Substitutions in a helical minibinder against a bacterial HEPN domain protein

The site on this bacterial HEPN domain-containing protein posed a mixed chemical problem. Its helices presented leucine, valine and tyrosine side chains among arginines and carboxylates, so a binder had to cover nonpolar surface while accommodating the charges around it. Nothing was tested at the bench: all structures and effects on binding were a model's predictions.

Target sequence: MPVMAFTPNLPAAARRHLEAAEELVTGTRQDVAGYLYGIAAECAVKAMMENIPLVRRDEAFYAHFPELRTILRDALQGRVARPLSALINDDRFLNNWHVRMRYADSRQILSDWVAAWSEQARRAVNAMGS

Starting binder, with 66 residues and two helices: SSDLFDELVAVIDKRDWYYDQIQRVRRESGGSDDEEAEAIIAALEEKLEDAFEEQDYLVRMIAEES

Folding the sequences together gives this model.
């Protein structure tokens, strides 16, 4: 029998998306890698939200970046909820990333953006595990 | 072309939906000892794992395309 690790959860999803993004980022599809970095970071943020009853509402779980940042800032309202508050209060976190970026075909995804999202996704995934 | 990208996004949206349904069932059952809720969750968890496998496949296909 395999280990009872089949109950997928947001931390596992965050790690799988990060690994997928890192597999793709060295190739020709940095746009897909950038998208997956943002999804990984968002999963990690939502994983941290599950441990904070104040922000565990359906509205927040269905939200995506950039709207999710505003929802969380309002819900936390200066309370210390480390490490989540450190990420959300940094205006650079997932800057220029947008859940609908796959439909913004006229925008060029800049490699500087993907590099930033890579570091931010790693930061978020590491934060959820501490 | 972005056909594989669109498929990947759709799979990720489907995974989010299954995860949300599992959480809803857990909240509505009030915890453990609800045998019907546990069966529903188990079925949803199988769908969720299938979606993870589909995601892995699509990522590999995108990597091979490049």
């Amino acid at each position: 029998m395999p280990v009872m690790a089949f109950t997928p959860n947001l931390p596992a999803a965050a790690r799988r998306h990060l690994e997928a993004a890192e597999e793709l980022v060295t190739g020709t599809r940095q746009d897909v890698a950038g998208y997956l970095y943002g999804i990984a970071a968002e999963c990690a943020v939502k994983a941290m939200m599950e441990n904070i009853p104040l922000v565990r509402r359906d509205e927040a779980f269905y939200a995506h970046f950039p709207e999710l940042r505003t929802i969380l800032r309002d819900a936390l309202q200066g309370r210390v909820a480390r490490p989540l508050s450190a990420l959300i209060n940094d205006d650079r976190f997932l800057n220029n990333w947008h859940v609908r970026m796959r439909y913004a075909d006229s925008r060029q995804i800049l490699s500087d953006w993907v590099a930033a999202w890579s570091e931010q996704a790693r930061r978020a995934v590491n934060a959820m595990g501490s | 072309s972005s056909d594989l990208f669109d498929e990947l996004v759709a799979v990720i949206d489907k995974r989010d939906w299954y995860y949300d349904q599992i959480q809803r069932v857990r909240r509505e059952s009030g915890g453990s000892d609800d045998e019907e809720a546990e069966a529903i969750i188990a079925a949803l968890e199988e769908k969720l794992e299938d979606a993870f496998e589909e995601q892995d496949y699509l990522v590999r296909m995108i990597a091979e395309e490049s």

Each candidate was made from the parent sequence, meaning the best design up to that point, and compared with it. All substitutions were in the binder.

1. Phenylalanine 5 to glutamate was strongly disfavored by the calculation. The ring, on the first helix, had rested against target Asp31, Val32, Tyr35 and Arg102, and the candidate could not be placed reliably. A carboxylate probably suited neither the nonpolar surface nor the nearby aspartate.

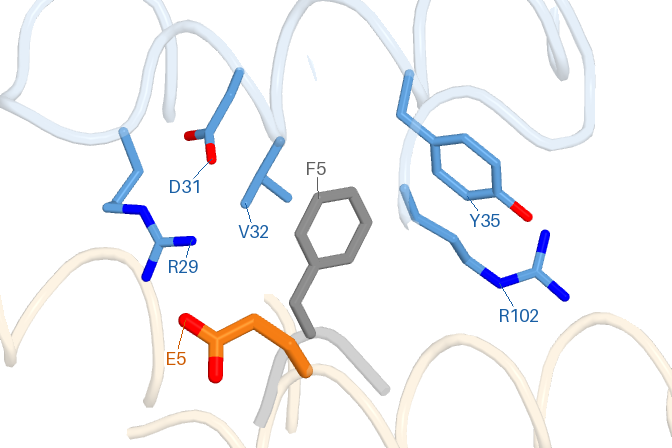
Phenylalanine 5 (gray) to glutamate (orange), overlaid on the parent pose, with target Asp31, Val32, Tyr35 and Arg102 (blue). In every panel, a dashed line is a polar contact in that particular model; the discussion ignores those that don't recur across predictions.

2. Isoleucine 62 to threonine was also heavily disfavored. This second-helix residue had contacted target Leu24 and Arg29. No dependable complex emerged, perhaps because the smaller, more polar threonine covered that leucine poorly.

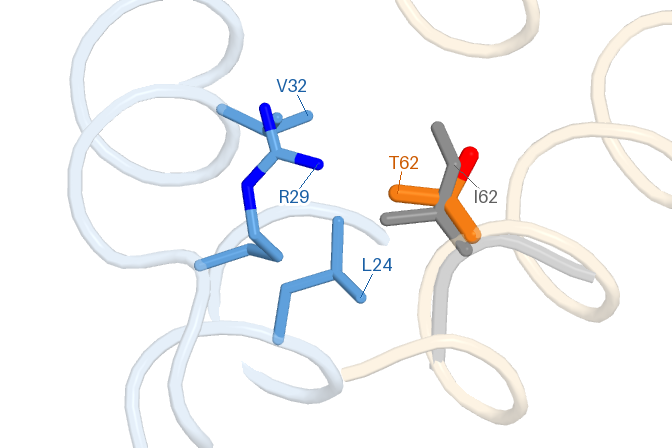
Isoleucine 62 to threonine, overlaid on the parent pose, with target Leu24, Arg29 and Val32.

3. The calculation strongly disfavored phenylalanine 5 to asparagine, leaving the binder's placement uncertain. Since a neutral replacement also fared badly, losing the ring against target Val32 and Tyr35 seemed a better explanation than charge alone.

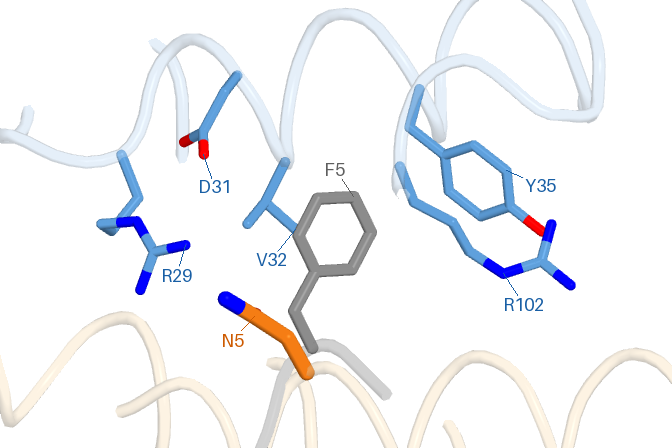
Phenylalanine 5 to asparagine, overlaid on the parent pose, with target Val32, Tyr35 and Arg102.

4. Phenylalanine 5 to asparagine, valine 9 to methionine and glutamate 45 to leucine were sharply disfavored together, with no reliable pose. Val9 had met target Tyr35 and Arg102, and Glu45 target Thr7. The asparagine was damaging alone, so the other two could not be judged.

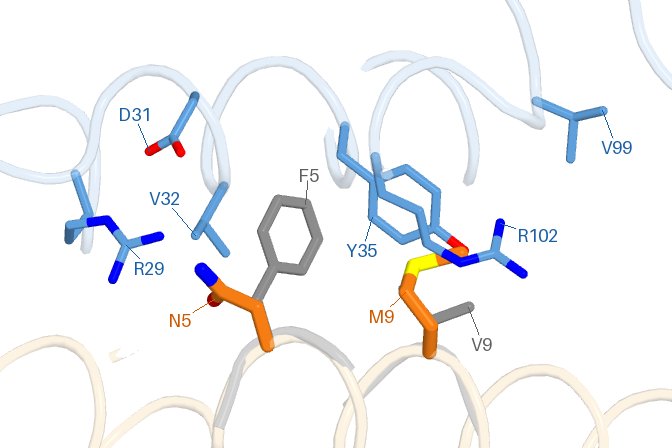
Phenylalanine 5 to asparagine and valine 9 to methionine, overlaid on the parent pose, with target Tyr35 and Arg102.

5. Aspartate 56 to tryptophan was strongly disfavored. The aspartate had formed a salt bridge from the second helix to target Arg16, which a bulky, neutral indole could not reproduce. The resulting arrangement was uncertain.

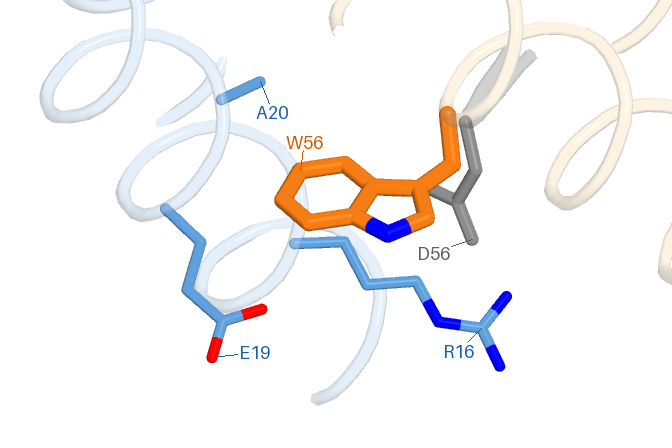
Aspartate 56 to tryptophan, with target Arg16, Glu19 and Ala20.

6. Combining tyrosine 19 to methionine, glutamine 55 to asparagine and aspartate 56 to tryptophan was heavily disfavored and gave no trustworthy complex. Tyr19 had touched target Leu10 and hydrogen-bonded to target Glu50, while Gln55 had bonded to target His17. The tryptophan alone could have accounted for the result.

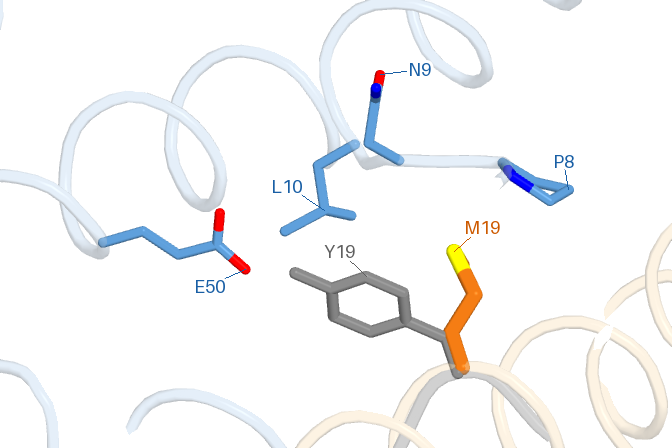
Tyrosine 19 to methionine, overlaid on the parent pose, with target Leu10 and Glu50.

7. Arginine 26 to serine left the calculation indifferent and was not kept. Neither side chain held a steady target contact from this first-helix position. Elsewhere, target Pro8 exchanged contact with binder Phe52 for binder Tyr19.

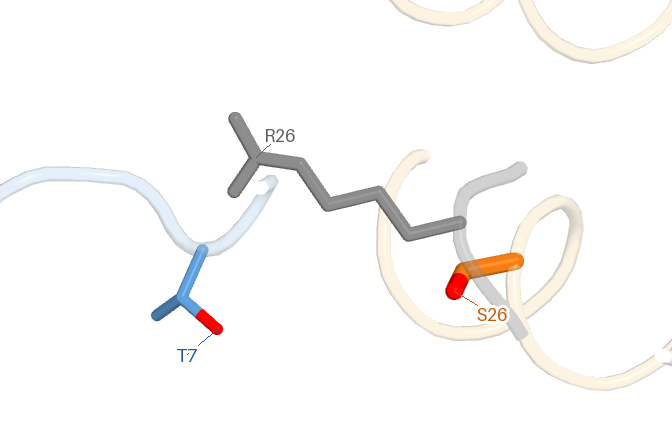
Arginine 26 to serine, with target Thr7.

8. Valine 9 to glutamine, arginine 26 to serine and valine 59 to isoleucine were strongly disfavored as a set. Val9 had lain against target Tyr35 and Arg102, and Val59 against target Ala20 and Leu24. No reliable pose remained, but the serine's neutrality alone cast suspicion on one or both valine substitutions.

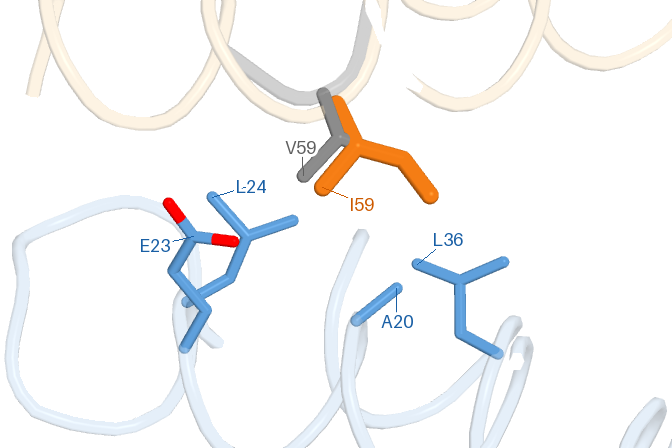
Valine 59 to isoleucine, overlaid on the parent pose, with target Ala20, Glu23, Leu24 and Leu36.

9. The calculation disfavored isoleucine 12 to leucine by a wide margin. On the first helix, Ile12 had only grazed target His17, Tyr35, Leu36 and Ile39, so its contacts hardly explained why the candidate lacked a convincing placement. Moving the branch point outward may have spoiled the fit.

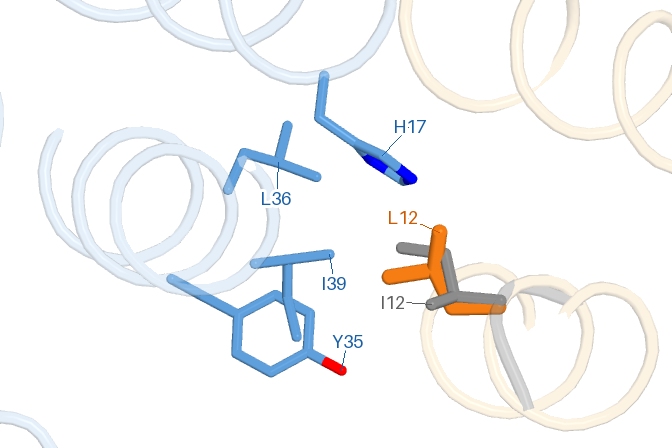
Isoleucine 12 to leucine, overlaid on the parent pose, with target His17, Tyr35, Leu36 and Ile39.

10. Arginine 26 to glutamate, aspartate 34 to serine and glutamine 55 to lysine were heavily disfavored, and the pose was unresolved. Only Gln55 had held a steady contact, its hydrogen bond to target His17. A lysine near target Arg16 was a plausible liability, though never isolated.

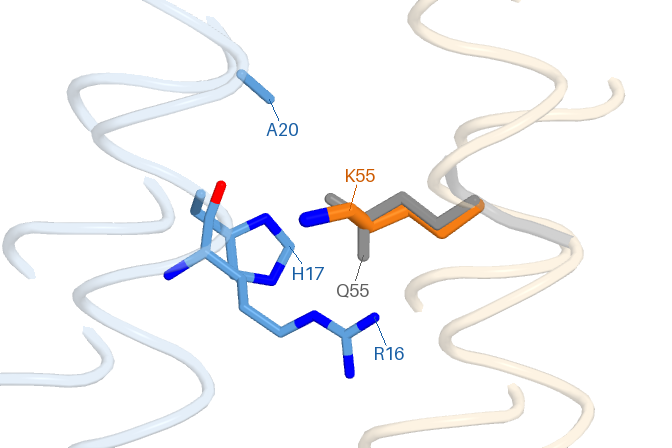
Glutamine 55 to lysine, overlaid on the parent pose, with target Arg16, His17 and Ala20.

11. Aspartate 56 to leucine was strongly disfavored, again without a dependable complex. Two differently shaped hydrophobic residues had now fared alike, suggesting that the charge pairing with target Arg16 mattered.

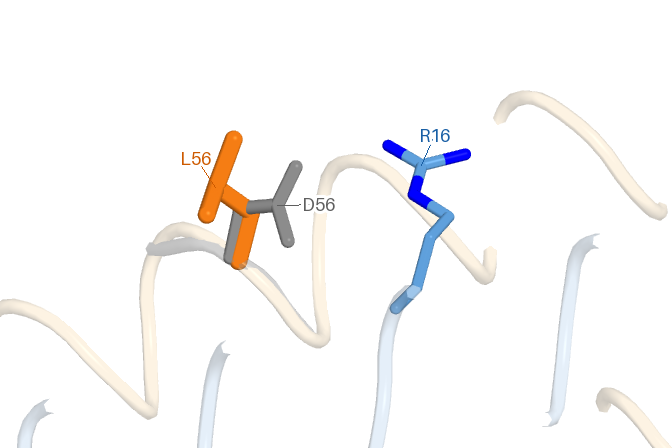
Aspartate 56 to leucine, overlaid on the parent pose, with target Arg16.

12. Serine 2 to aspartate was strongly favored by the calculation, and this candidate became the parent sequence. The serine had lacked a steady partner, whereas the aspartate formed a salt bridge with target Arg29, apparently outweighing its proximity to target Asp31. Binder Ile12 and Tyr19 gained contacts with target Ile39 and Phe61, respectively, while binder Asp13 lost its bridge to target Arg102. The new pair may have anchored the start of the first helix, where negative charge also tends to be stabilizing.

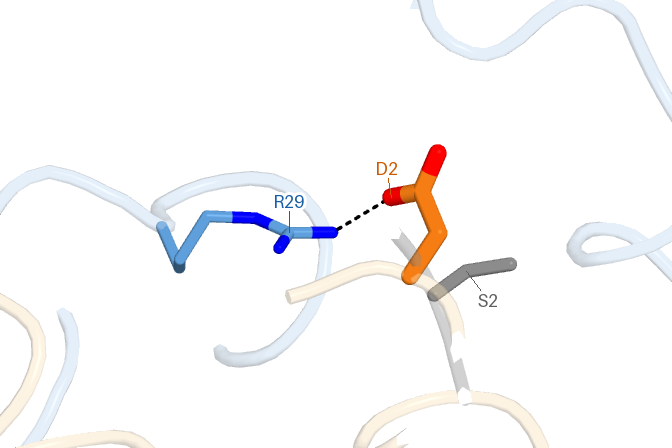
Serine 2 to aspartate, with target Arg29.

13. The calculation favored isoleucine 12 to valine, which was carried forward. Valine kept the parent's contacts with target His17, Tyr35 and Ile39, although binder Glu45 and Phe52 lost theirs with target Thr7 and Pro8. The contacts did not explain the gain, but alongside the leucine result it suggested a preference for a compact, beta-branched residue.

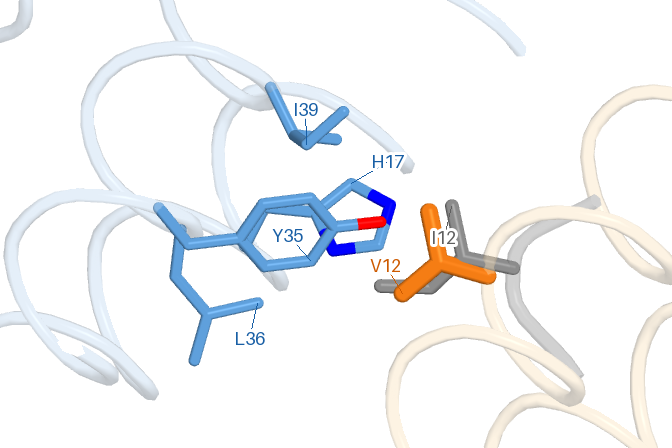
Isoleucine 12 to valine, with target His17, Tyr35, Leu36 and Ile39.

14. Arginine 15 to isoleucine, tyrosine 19 to leucine and glutamine 23 to glutamate were favored together, and all entered the parent sequence. Along the first helix, Ile15 replaced a hydrogen bond to target His17 with packing, and Leu19 reached target Ala13 as well as Asn9 and Leu10. Gln23 had only brushed target Glu50. Glu23 sat near that like charge but paired with target Arg56 and leaned on target Phe61. Both nonpolar coverage and the salt bridge may have helped, but their contributions were not separated.

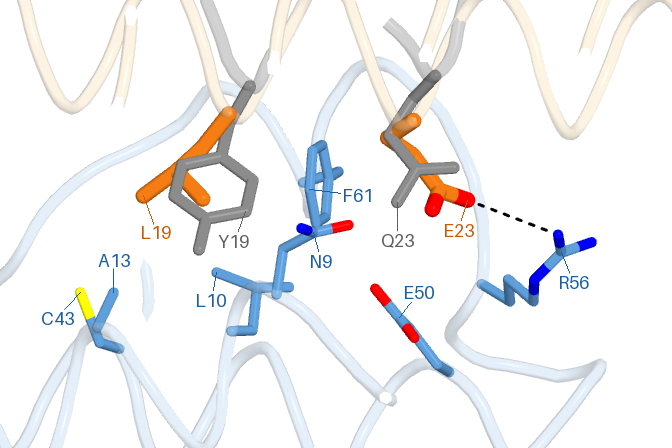
Tyrosine 19 to leucine and glutamine 23 to glutamate, with target Leu10, Ala13, Glu50, Arg56 and Phe61.

15. Phenylalanine 5 to valine, aspartate 16 to proline and glutamate 45 to aspartate were disfavored. Val5 retained target Val32 but lost Tyr35 and Arg102, and Asp45 gave up contact with target Phe6 and a hydrogen bond to target Asn9. Proline removed a like charge near target Glu42 but risked distorting the helix. Binder Asp2 also lost its bridge to target Arg29, although binder Asp13 regained target Arg102. No single cause could be assigned.

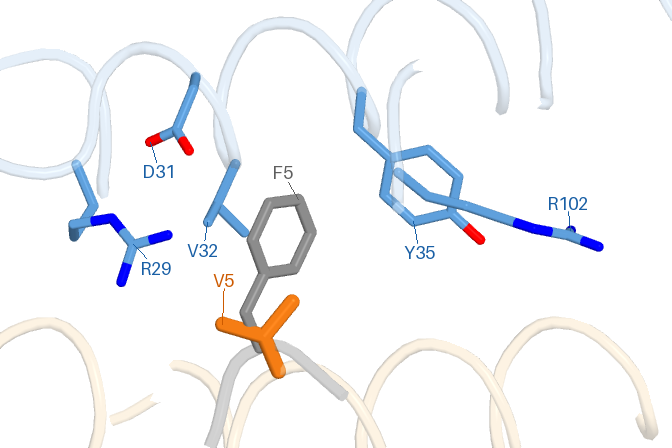
Phenylalanine 5 to valine, with target Val32, Tyr35 and Arg102.

16. Phenylalanine 5 to tyrosine, aspartate 16 to glutamine and alanine 63 to leucine came out about level with the parent and were not adopted. Tyr5 preserved the ring's contacts, Gln16 removed the charge beside target Glu42, and Leu63 reached target Glu23 and Leu24. Lost contacts, from binder Ser1 to target Arg29 and binder Val59 to target Glu23, may have offset any benefit.

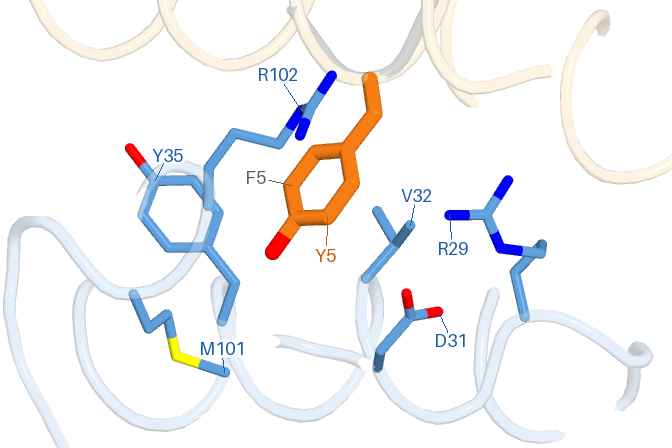
Phenylalanine 5 to tyrosine, with target Val32, Tyr35 and Arg102.

17. Isoleucine 22 to valine was neither favored nor disfavored, so the parent stood. The shorter side chain no longer held target Asn9, suggesting that this contact contributed little.

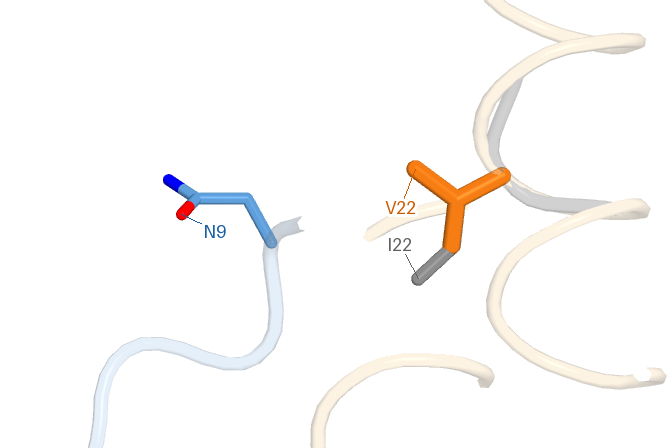
Isoleucine 22 to valine, with target Asn9.

18. Arginine 26 to lysine made no appreciable difference and was not retained. Lysine kept the hydrogen bond to target Asn9, added one to the backbone of target Thr7 and touched target Phe6, while binder Arg27 lost its packing against target Arg56. The added contacts brought no net predicted gain.

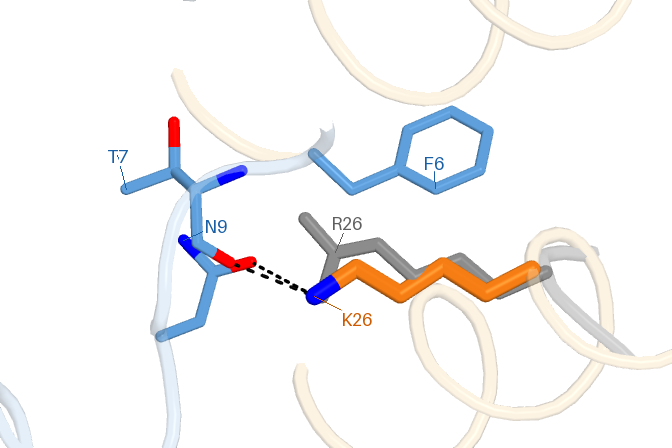
Arginine 26 to lysine, with target Phe6, Thr7 and Asn9.

The best design was candidate 14, strongly favored over the start and modelled with a confident interface. It differed from the starting binder by carrying Asp2, Val12, Ile15, Leu19 and Glu23.

Final sequence: SDDLFDELVAVVDKIDWYLDQIERVRRESGGSDDEEAEAIIAALEEKLEDAFEEQDYLVRMIAEES

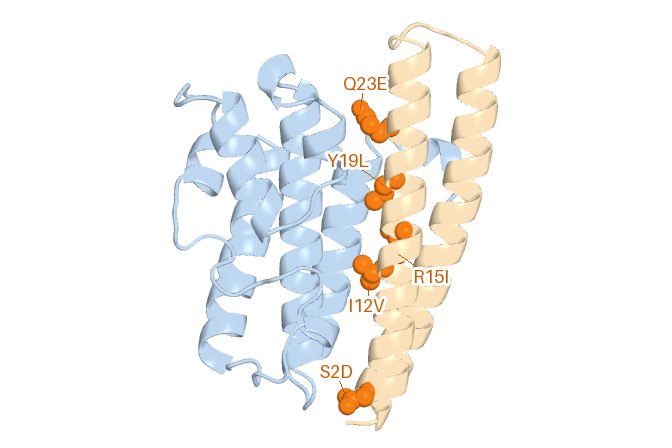
The final complex, with the target pale blue, the binder pale orange and the substituted side chains as orange spheres.

On the binder's first helix, the predictions favored a carboxylate at position 2 for target Arg29, an aromatic ring at 5 over target Val32, Tyr35 and Arg102, and a small beta-branched residue at 12 against target Tyr35 and Ile39. Aliphatic residues at 15 and 19, with a glutamate at 23 facing target Arg56, were favored as a group. On the second helix, the predictions supported keeping aspartate at 56 for target Arg16 and isoleucine at 62 against target Leu24. Binder Val9, Gln55 and Val59 also made contacts but were changed only in combinations, while positions 22 and 26 tolerated the single substitutions tried. The choices to avoid were glutamate or asparagine at 5, leucine at 12, hydrophobic residues at 56 and threonine at 62.